The target was the rice (Oryza sativa) protein Os11g0182500, and the sequence used may represent just one domain of it. The site was a largely helical surface near the end of that sequence, where leucine, valine and alanine side chains lay among charged residues.

Target sequence: MHTPSMDQPAASNGDEAPRMEMCPSLYRAARSGRAEEVMALLLQQRPGDGAAAHRQVAGIIQHRQCNVLEVTAERNTILHVAAEKGHGELIQELYHRFIRDNSLLSRRNSAMDTPLHCAARAGHAGTVTILVNLAQDCEENILGCQNAAGDTALHMAARHGHGATVEALVVARAKATVLVSMKGSDHVMTT

Starting minibinder, 65 residues: MMSKEEKEKMLEELKKDNKKYLKEVFGDVGEDKLKTPEEKKEYDEAVDEFADEMAKRVVKEVAKQ

In silico complex, binder last:
């Protein structure tokens, strides 16, 4: 019976998915901030659902459905790529459908950088604000994440001289501090 | 929503917290580049001004909500 052998041999722990190498089309679309193309690649239908007609019109070879969990050789997700390039709008479009349910905001590449580190290193203050707001919505604390060097995103922005990005990160941290303090003040300790 | 006294208390707490945090981070990033007492004084003053400005922005934004 070959059916039971569908279990993957490398999944003895069951918690880790195999790394999926990022397809070049997904990488290029994410790097360029082309949200419609990214969405098409991630939601691409099976062959035979009209894909041949779309292929002819677009002139793009799209033979496989891409996956949001695909990573580069450096283990960058599409969020790392988009964040480094300052494509905050693309990140926002991906959020509810792909990012929230896959915990992508806190994913770490080979340097243990989160997407927030990548945006901060590159000096994309608007993208930093988007990432922090999305993380707050899903209650993830990405502001304190340290990479392999022990740097937070604020360290990265400061090291690279990105003043507006430093401002965005300091404001975000101060807002988070205030919100936690206000919630603590509203709690009744006795019941 | 917030009283004037509540805003002033929040502002002072944020100023102190921001200053502590920024001195920690900027110390990690570039403390060794400060060679003279005058450079250190100018740095400390700039960090204080920046911390105060950021705290004011947050209080203004929170009070608007």
């Amino acid at each position: 019976m070959h059916t039971p052998s569908m279990d993957q041999p490398a999944a003895s722990n069951g918690d880790e998915a195999p790394r999926m190498e990022m397809c070049p089309s997904l990488y290029r679309a994410a790097r360029s901030g082309r949200a419609e193309e990214v969405m098409a690649l991630l939601l691409q239908q099976r062959p035979g659902d009209g894909a041949a007609a779309h292929r002819q019109v677009a002139g793009i070879i799209q033979h496989r459905q891409c996956n949001v969990l695909e990573v580069t050789a450096e283990r960058n997700t599409i969020l790392h790529v988009a964040a480094e390039k300052g494509h905050g709008e693309l990140i926002q479009e991906l959020y509810h459908r792909f990012i929230r349910d896959n915990s992508l905001l806190s994913r770490r590449n080979s340097a243990m950088d989160t997407p927030l580190h990548c945006a901060a290193r590159a000096g994309h203050a608007g993208t930093v604000t988007i990432l922090v707001n999305l993380a707050q919505d899903c209650e993830e604390n990405i502001l304190g994440c340290q990479n392999a060097a022990g740097d937070t995103a604020l360290h990265m922005a400061a090291r690279h001289g990105h003043g507006a990005t430093v401002e965005a990160l300091v404001v975000a941290r101060a807002k988070a501090t205030v919100l936690v303090s206000m919630k603590g003040s509203d709690h009744v300790m006795t019941t | 929503m917030m009283s004037k006294e509540e805003k002033e208390k929040m502002l002072e707490e944020l100023k102190k917290d921001n200053k502590k945090y920024l001195k920690e981070v900027f110390g990690d990033v570039g403390e060794d580049k400060l060679k003279t007492p005058e450079e250190k004084k100018e740095y400390d003053e700039a960090v204080d001004e920046f911390a105060d400005e950021m705290a004011k922005r947050v209080v203004k934004e929170v009070a608007k909500q």

The binder met this surface with two helices. Helix 1 touched target residues including Leu154, His155, Ala158 and Arg173, while helix 2 ran along the target from Val166 to Val178. All structures and binding effects described here were predicted by computation, and none was measured. Each candidate was made from the working design, the best sequence up to that point, and compared with it.

## Candidate 1: Val29His/Phe50His

Binder Val29, in helix 1, lay against target His155, Ala158 and Arg159, and Phe50, in helix 2, covered target Val166, Glu167 and Val170. Histidine at both positions was predicted to weaken binding greatly. No reliable pose emerged, so new contacts could not be read. Polar rings may have been poor substitutes for hydrophobic packing.

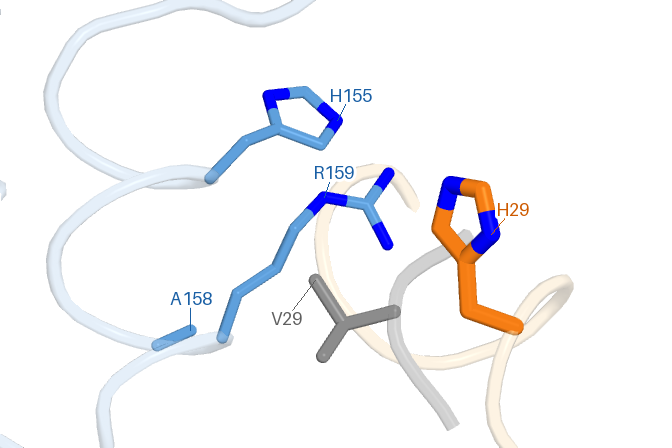
Val29His is overlaid on the earlier pose, with the old side chain gray, the new one orange, and target His155, Ala158 and Arg159 blue. Here and below, any dashes link polar atoms that lie close in one sampled model; the discussion ignores those that don't recur across predictions.

## Candidate 2: Leu22Phe/Val25Leu

Two helix 1 residues grew larger: Leu22, which grazed target Leu154 and Val170, and Val25, which rested on target Leu154 and His155. The pair was predicted to impair binding severely, and the binder could not be placed with confidence. Since both positions stayed hydrophobic, size or shape was the likelier problem.

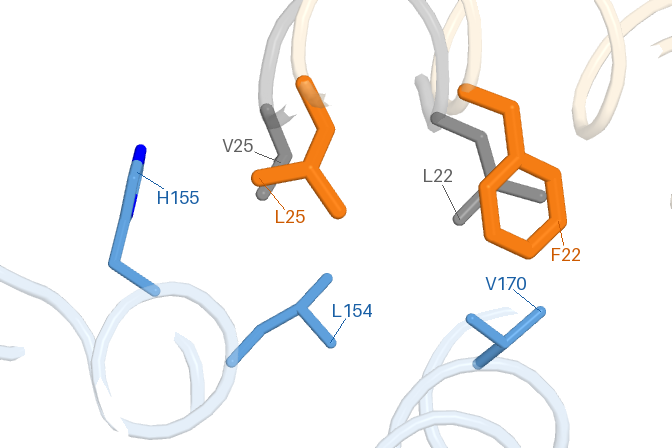
Leu22Phe and Val25Leu are shown with target Leu154, His155 and Val170.

## Candidate 3: Val25Ile/Asp28Val

Binder Val25 touched target Leu154 and His155, and nearby Asp28 both packed against that histidine and hydrogen-bonded to it. These mutations were predicted to weaken binding. Ile25 kept the old contacts, but Val28 only brushed target Arg159, and binder Val29 also lost His155. Valine's side chain cannot form the hydrogen bond, which plausibly contributed to the loss.

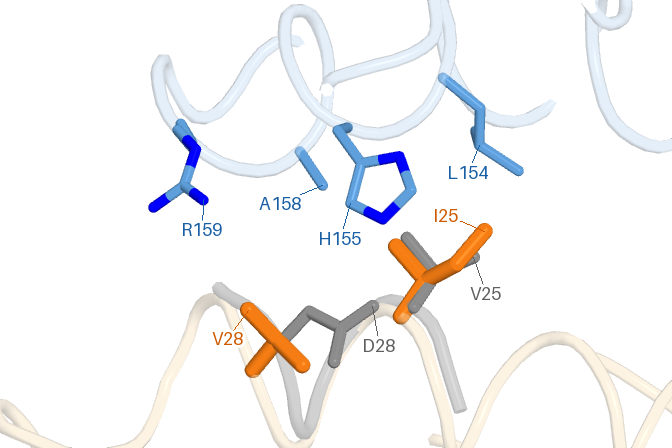
Val25Ile and Asp28Val appear beside target Leu154, His155, Ala158 and Arg159.

## Candidate 4: Val29Ala/Phe50Tyr

This candidate shortened binder Val29, next to target His155, Ala158 and Arg159, and added a hydroxyl to binder Phe50, over target Val166, Glu167 and Val170. Binding was predicted to weaken sharply, with no dependable pose. Lost packing or a buried hydroxyl could have been responsible, but the two positions had again changed together and could not be judged separately.

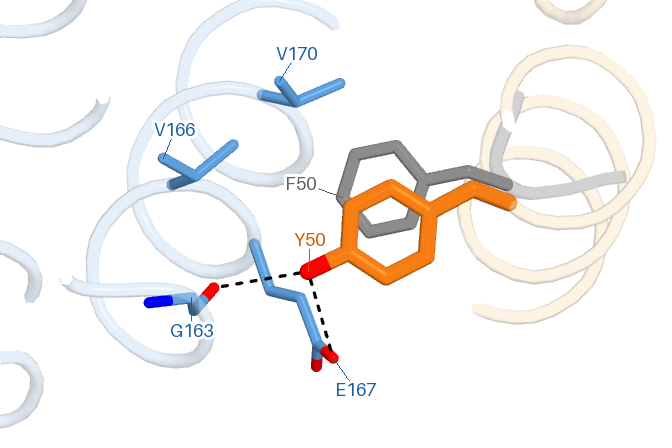
Phe50Tyr is shown with target Gly163, Val166, Glu167 and Val170.

## Candidate 5: Leu14Tyr/Tyr21Leu

In helix 1, Leu14 sat on target Ala174 and Val178, and Tyr21 on target Leu154 and Arg173. Exchanging the two side chains was predicted to impair binding greatly. Both positions kept their partners, and Tyr14 added target Thr177. Elsewhere, binder Asp28 and Val29 lost their packing against target His155, and binder Val58 lost target Lys175. A bulky ring at position 14 may have shifted how the helices sat.

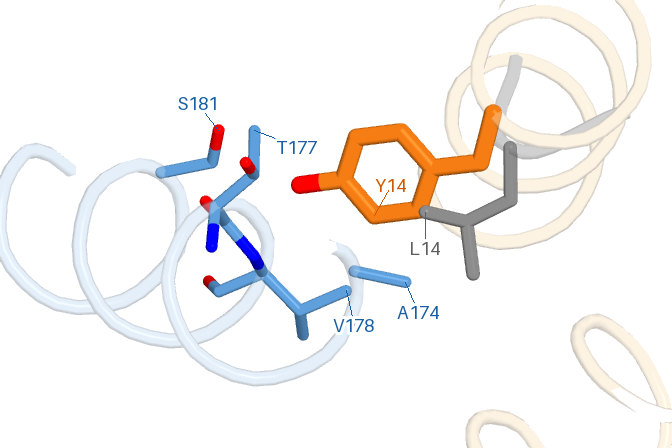
Leu14Tyr is drawn among target Ala174, Thr177, Val178 and Ser181.

## Candidate 6: Tyr21Leu/Glu24Lys

Binder Tyr21, on target Leu154 and Arg173, again became leucine, this time with a charge reversal at Glu24, a helix 1 residue without a lasting target contact. The combination was predicted to improve binding greatly, and it replaced the starting sequence as the working design.

Leu21 kept both partners, and Lys24 formed no steady contact. Binder Met54 gained target Val171, while binder Asp17 lost its salt bridge to Arg173. The smaller leucine may have let the helices settle better, or the lysine may have helped through charge, but neither was tested alone. The result also pointed to Leu14Tyr as the likelier liability in candidate 5.

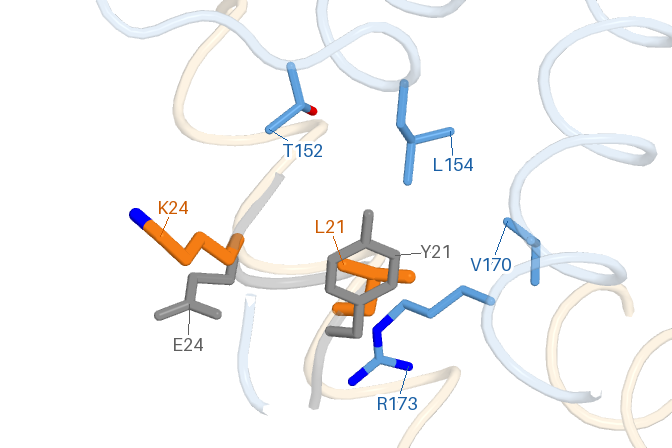
Tyr21Leu and Glu24Lys are shown with target Thr152, Leu154, Val170 and Arg173.

## Candidate 7: Leu21Val/Glu61Lys

The newly adopted Leu21 spanned target Leu154 and Arg173, and Glu61 in helix 2 formed a salt bridge with target Lys175. Replacing both was predicted to weaken binding. Val21 reached only Arg173, and Lys61 hardly met Lys175. Valine was probably too short to span the patch, and lysine put a positive charge next to another.

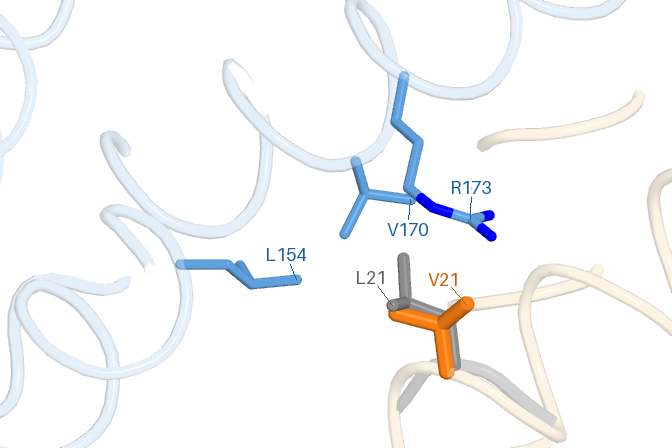
Leu21Val appears with target Leu154, Val170 and Arg173.

## Candidate 8: Leu21Phe/Arg57Asp

Binder Leu21 lay on target Leu154 and Arg173, while Arg57 in helix 2 paired with target Glu167. These mutations were predicted to impair binding severely. Phe21 retained both contacts, and the salt bridge from binder Asp17 to Arg173 returned, but Asp57 had no stable partner. Trading a salt bridge for an acid near Glu167 was the clearest likely cost, although an aromatic ring at position 21 may have added to it.

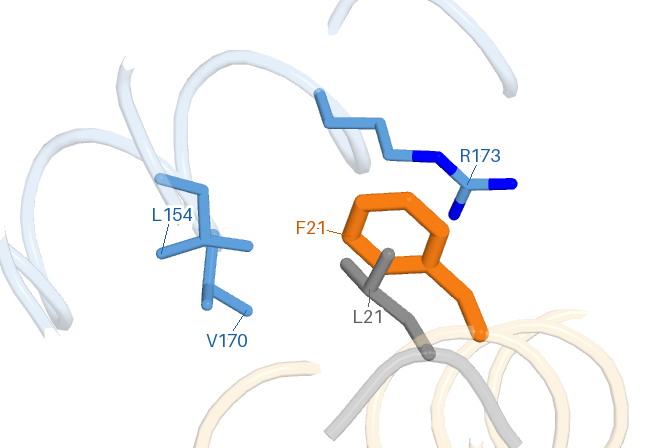
Leu21Phe is drawn beside target Leu154, Val170 and Arg173.

## Candidate 9: Asn18Lys/Leu21Ile

Asn18 in helix 1 made only glancing contact with target Val170, Arg173 and Ala174, and one turn along, Leu21 packed against target Leu154 and Arg173. With lysine and isoleucine there, binding was predicted to weaken greatly. The pose was too uncertain to interpret. A long, positive side chain near Arg173 or the different branching of isoleucine could have disturbed the fit.

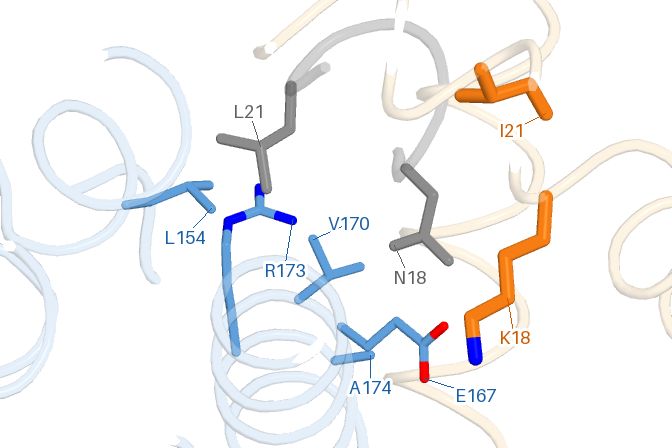
Asn18Lys and Leu21Ile are overlaid on the earlier pose, near target Leu154, Glu167, Val170, Arg173 and Ala174.

## Candidate 10: Phe26His/Val29Ala

Binder Phe26 and Val29, both in helix 1, shared target Ala158, and Val29 also touched target His155 and Arg159. Mutating the two was predicted to impair binding greatly. The binder took a different pose, in which His26 hydrogen-bonded to the backbone of Arg159 and lay against target His160 and Gly161, while Ala29 had no steady partner. The new bond apparently could not make up for the lost hydrophobic packing.

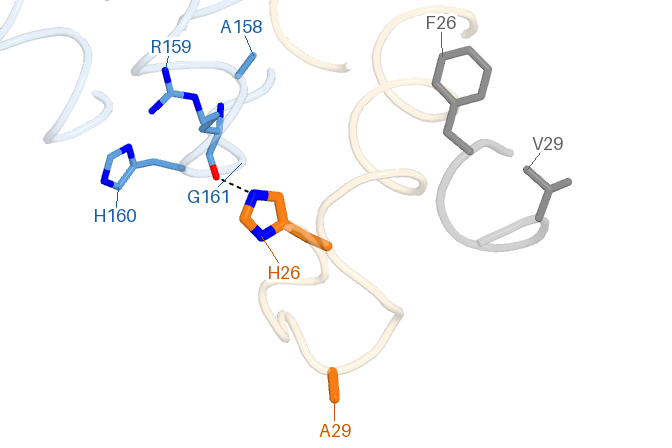
Phe26His and Val29Ala are shown with target Ala158, Arg159, His160 and Gly161, the old binder overlaid on the new pose.

## Candidate 11: Asp17Phe/Val62Phe

Asp17 in helix 1 now only skimmed target Arg173 and Thr177, and Val62 in helix 2 touched target Val178 alone. Phenylalanine at both positions was predicted to strengthen binding, and this became the working design.

Phe17 lay across target Arg173, Ala174 and Thr177, and Phe62 reached target Lys175, Val178, Leu179 and Met182. Binder Asn18 settled onto target Val170, although binder Met10 lost Val178 and binder Val58 lost Ala174. The rings probably buried more nonpolar surface, which can include the hydrocarbon stems of arginine and lysine. Their individual shares of the gain remained unknown.

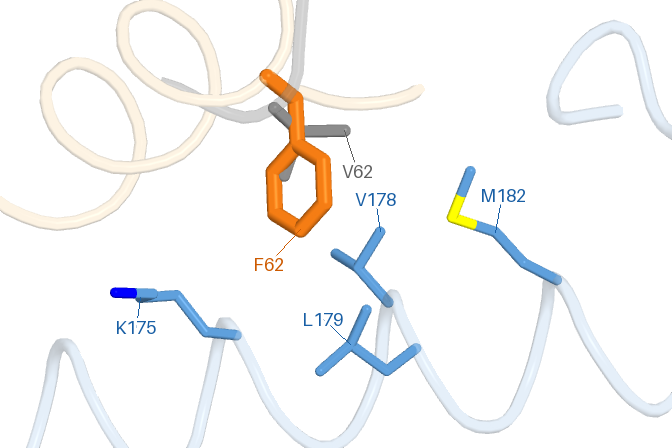
Val62Phe is shown among target Lys175, Val178, Leu179 and Met182.

## Candidate 12: Asn18Leu/Lys41Ala

Binder Asn18 now rested on target Val170, whereas Lys41 in helix 2 had no persistent target contact. This pair was predicted to weaken binding. Leu18 kept Val170 and added target Ala174, but binder Phe17, Met54 and Glu61 lost packing against target Ala174, Val171 and Lys175, respectively. Leucine seemed to gain its contact at the expense of others.

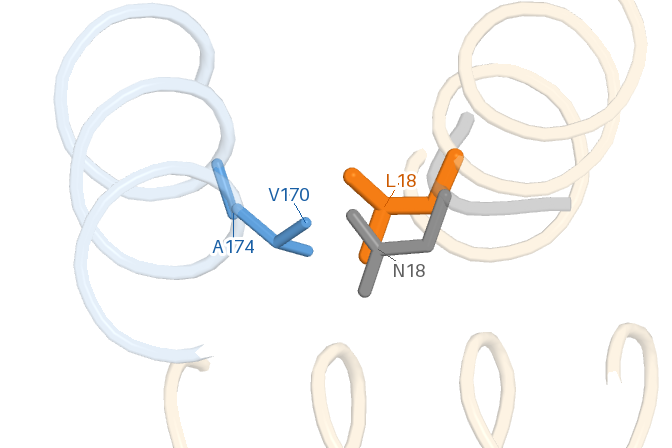
Asn18Leu appears beside target Val170 and Ala174.

## Candidate 13: Met1Ser/Glu49Lys

Neither Met1, in the binder's opening loop, nor Glu49, in helix 2, touched the target consistently. The mutations were predicted to leave binding essentially unchanged and were not carried forward. The new residues also lacked steady contacts, which probably explained why even a charge reversal was tolerated.

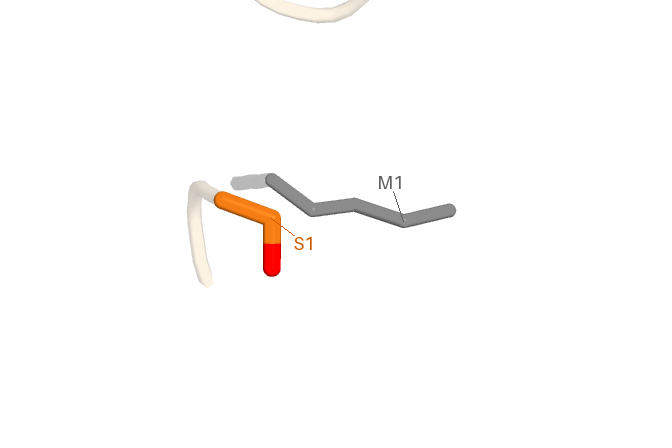
Met1Ser is shown with no target residue close enough to draw.

## Candidate 14: Asn18Leu/Glu39Asp

Leucine again replaced binder Asn18 at target Val170, now alongside a shortening of Glu39, a helix 2 residue with no regular target partner. Binding was predicted to weaken sharply, and no trustworthy pose was found. Contacts could not explain the larger loss than in candidate 12, though aspartate's lower tendency to form helices was a possible factor.

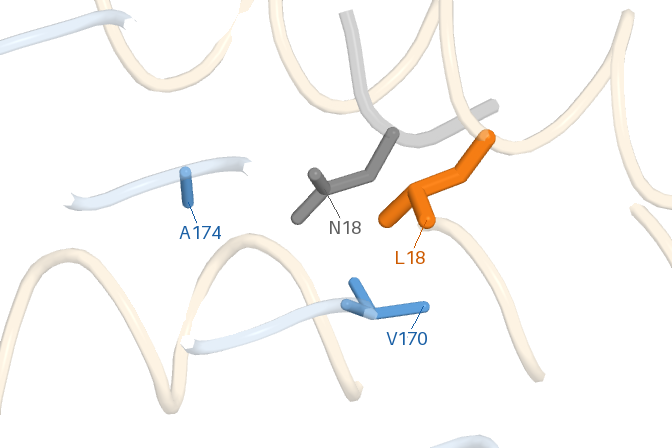
Asn18Leu is drawn with target Val170 and Ala174.

## Candidate 15: Phe26Gly/Val58Gln

Binder Phe26 covered target Ala158, and Val58 in helix 2 sat against target Val171 and Lys175. Their replacement was predicted to impair binding severely. The pose changed, leaving Gly26 without a stable contact and Gln58 on target Ala174. Removing a hydrophobic contact from each helix probably unseated the binder, and glycine may also have loosened helix 1.

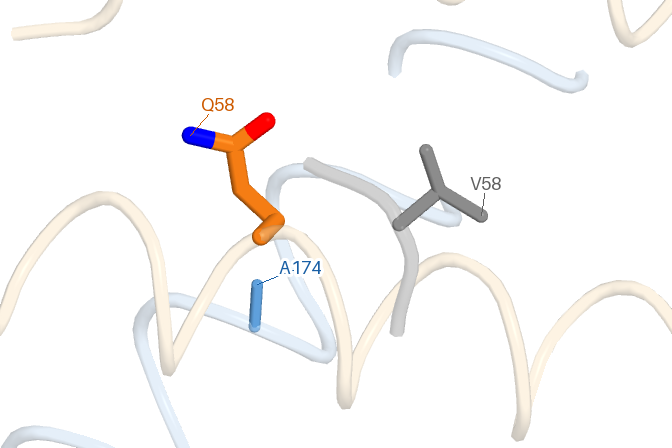
Val58Gln is shown with target Ala174, the old binder overlaid on the new pose.

## Candidate 16: Asn18Leu/Asp48Glu

Binder Asn18, on target Val170, was mutated together with Asp48, which lay in helix 2 without a lasting target contact. The candidate was predicted to weaken binding. Leu18 touched target Val170 and Ala174, and the losses of candidate 12 recurred, despite new packing by binder Met10, Phe26 and Phe50. Asn18Leu had now fared poorly with three different partners, making it the likely common cause.

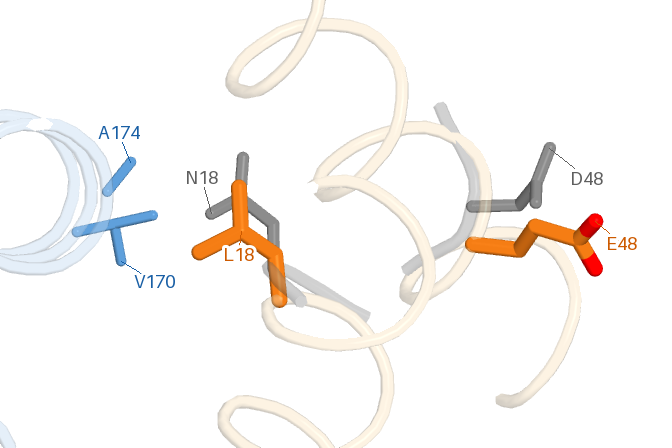
Asn18Leu and Asp48Glu appear with target Val170 and Ala174.

## Candidate 17: Phe17Leu/Phe62Tyr

Binder Phe17 covered target Arg173, Ala174 and Thr177, and binder Phe62 met target Lys175, Val178, Leu179 and Met182. Changing both was predicted to impair binding. Leu17 retained only Thr177, and Tyr62 only Val178 and Met182. Binder Met10 regained Val178, but binder Glu61 lost its packing against Lys175. Leucine probably lacked the ring's reach, and tyrosine's hydroxyl may have suited the nonpolar patch poorly.

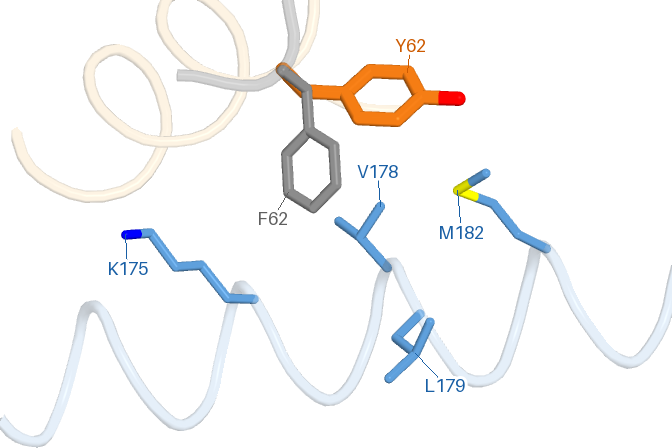
Phe62Tyr is drawn among target Lys175, Val178, Leu179 and Met182.

## The final design

Candidate 11 was the best overall. It carried Asp17Phe/Tyr21Leu/Glu24Lys/Val62Phe, which together were predicted to improve binding greatly over the start, and its interface was modelled with confidence.

Final sequence: MMSKEEKEKMLEELKKFNKKLLKKVFGDVGEDKLKTPEEKKEYDEAVDEFADEMAKRVVKEFAKQ

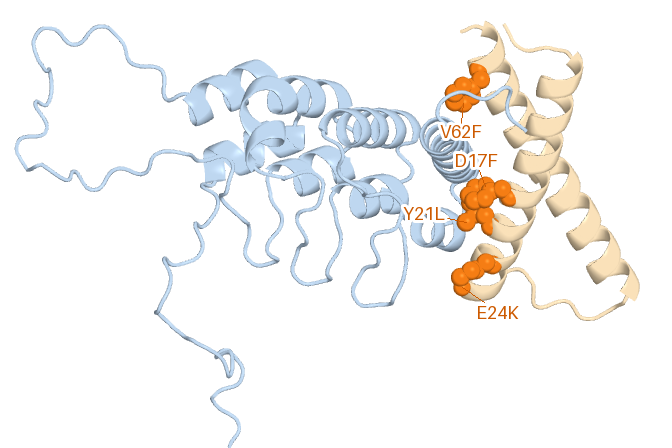
The final complex is shown with the target pale blue, the binder pale orange and the side chains that differ from the start as orange spheres.

## What this target wanted from a binder

The predictions favored closely fitted hydrophobic side chains on both binder helices. On helix 1, these were Leu14 and Phe17 around target Ala174, Leu21 and Val25 at target Leu154, Leu22 at target Val170, and Phe26 and Val29 at target Ala158. On helix 2, Phe50, Met54, Val58 and Phe62 followed the target from Val166 to Met182. The favored designs also matched the site's polar groups, with binder Asp28 for target His155, Arg57 for target Glu167 and Glu61 for target Lys175, and kept a compact asparagine at position 18.

The predictions disfavored candidates that reversed those salt-bridging charges, removed the hydrogen bond to His155, enlarged binder positions 14, 18, 22 or 25, or put polar or very small side chains at 26, 29, 50 or 58. Because mutations came in pairs, each preference at a single position remained an inference. Added contacts appeared to help only when the rest of the interface stayed largely in place.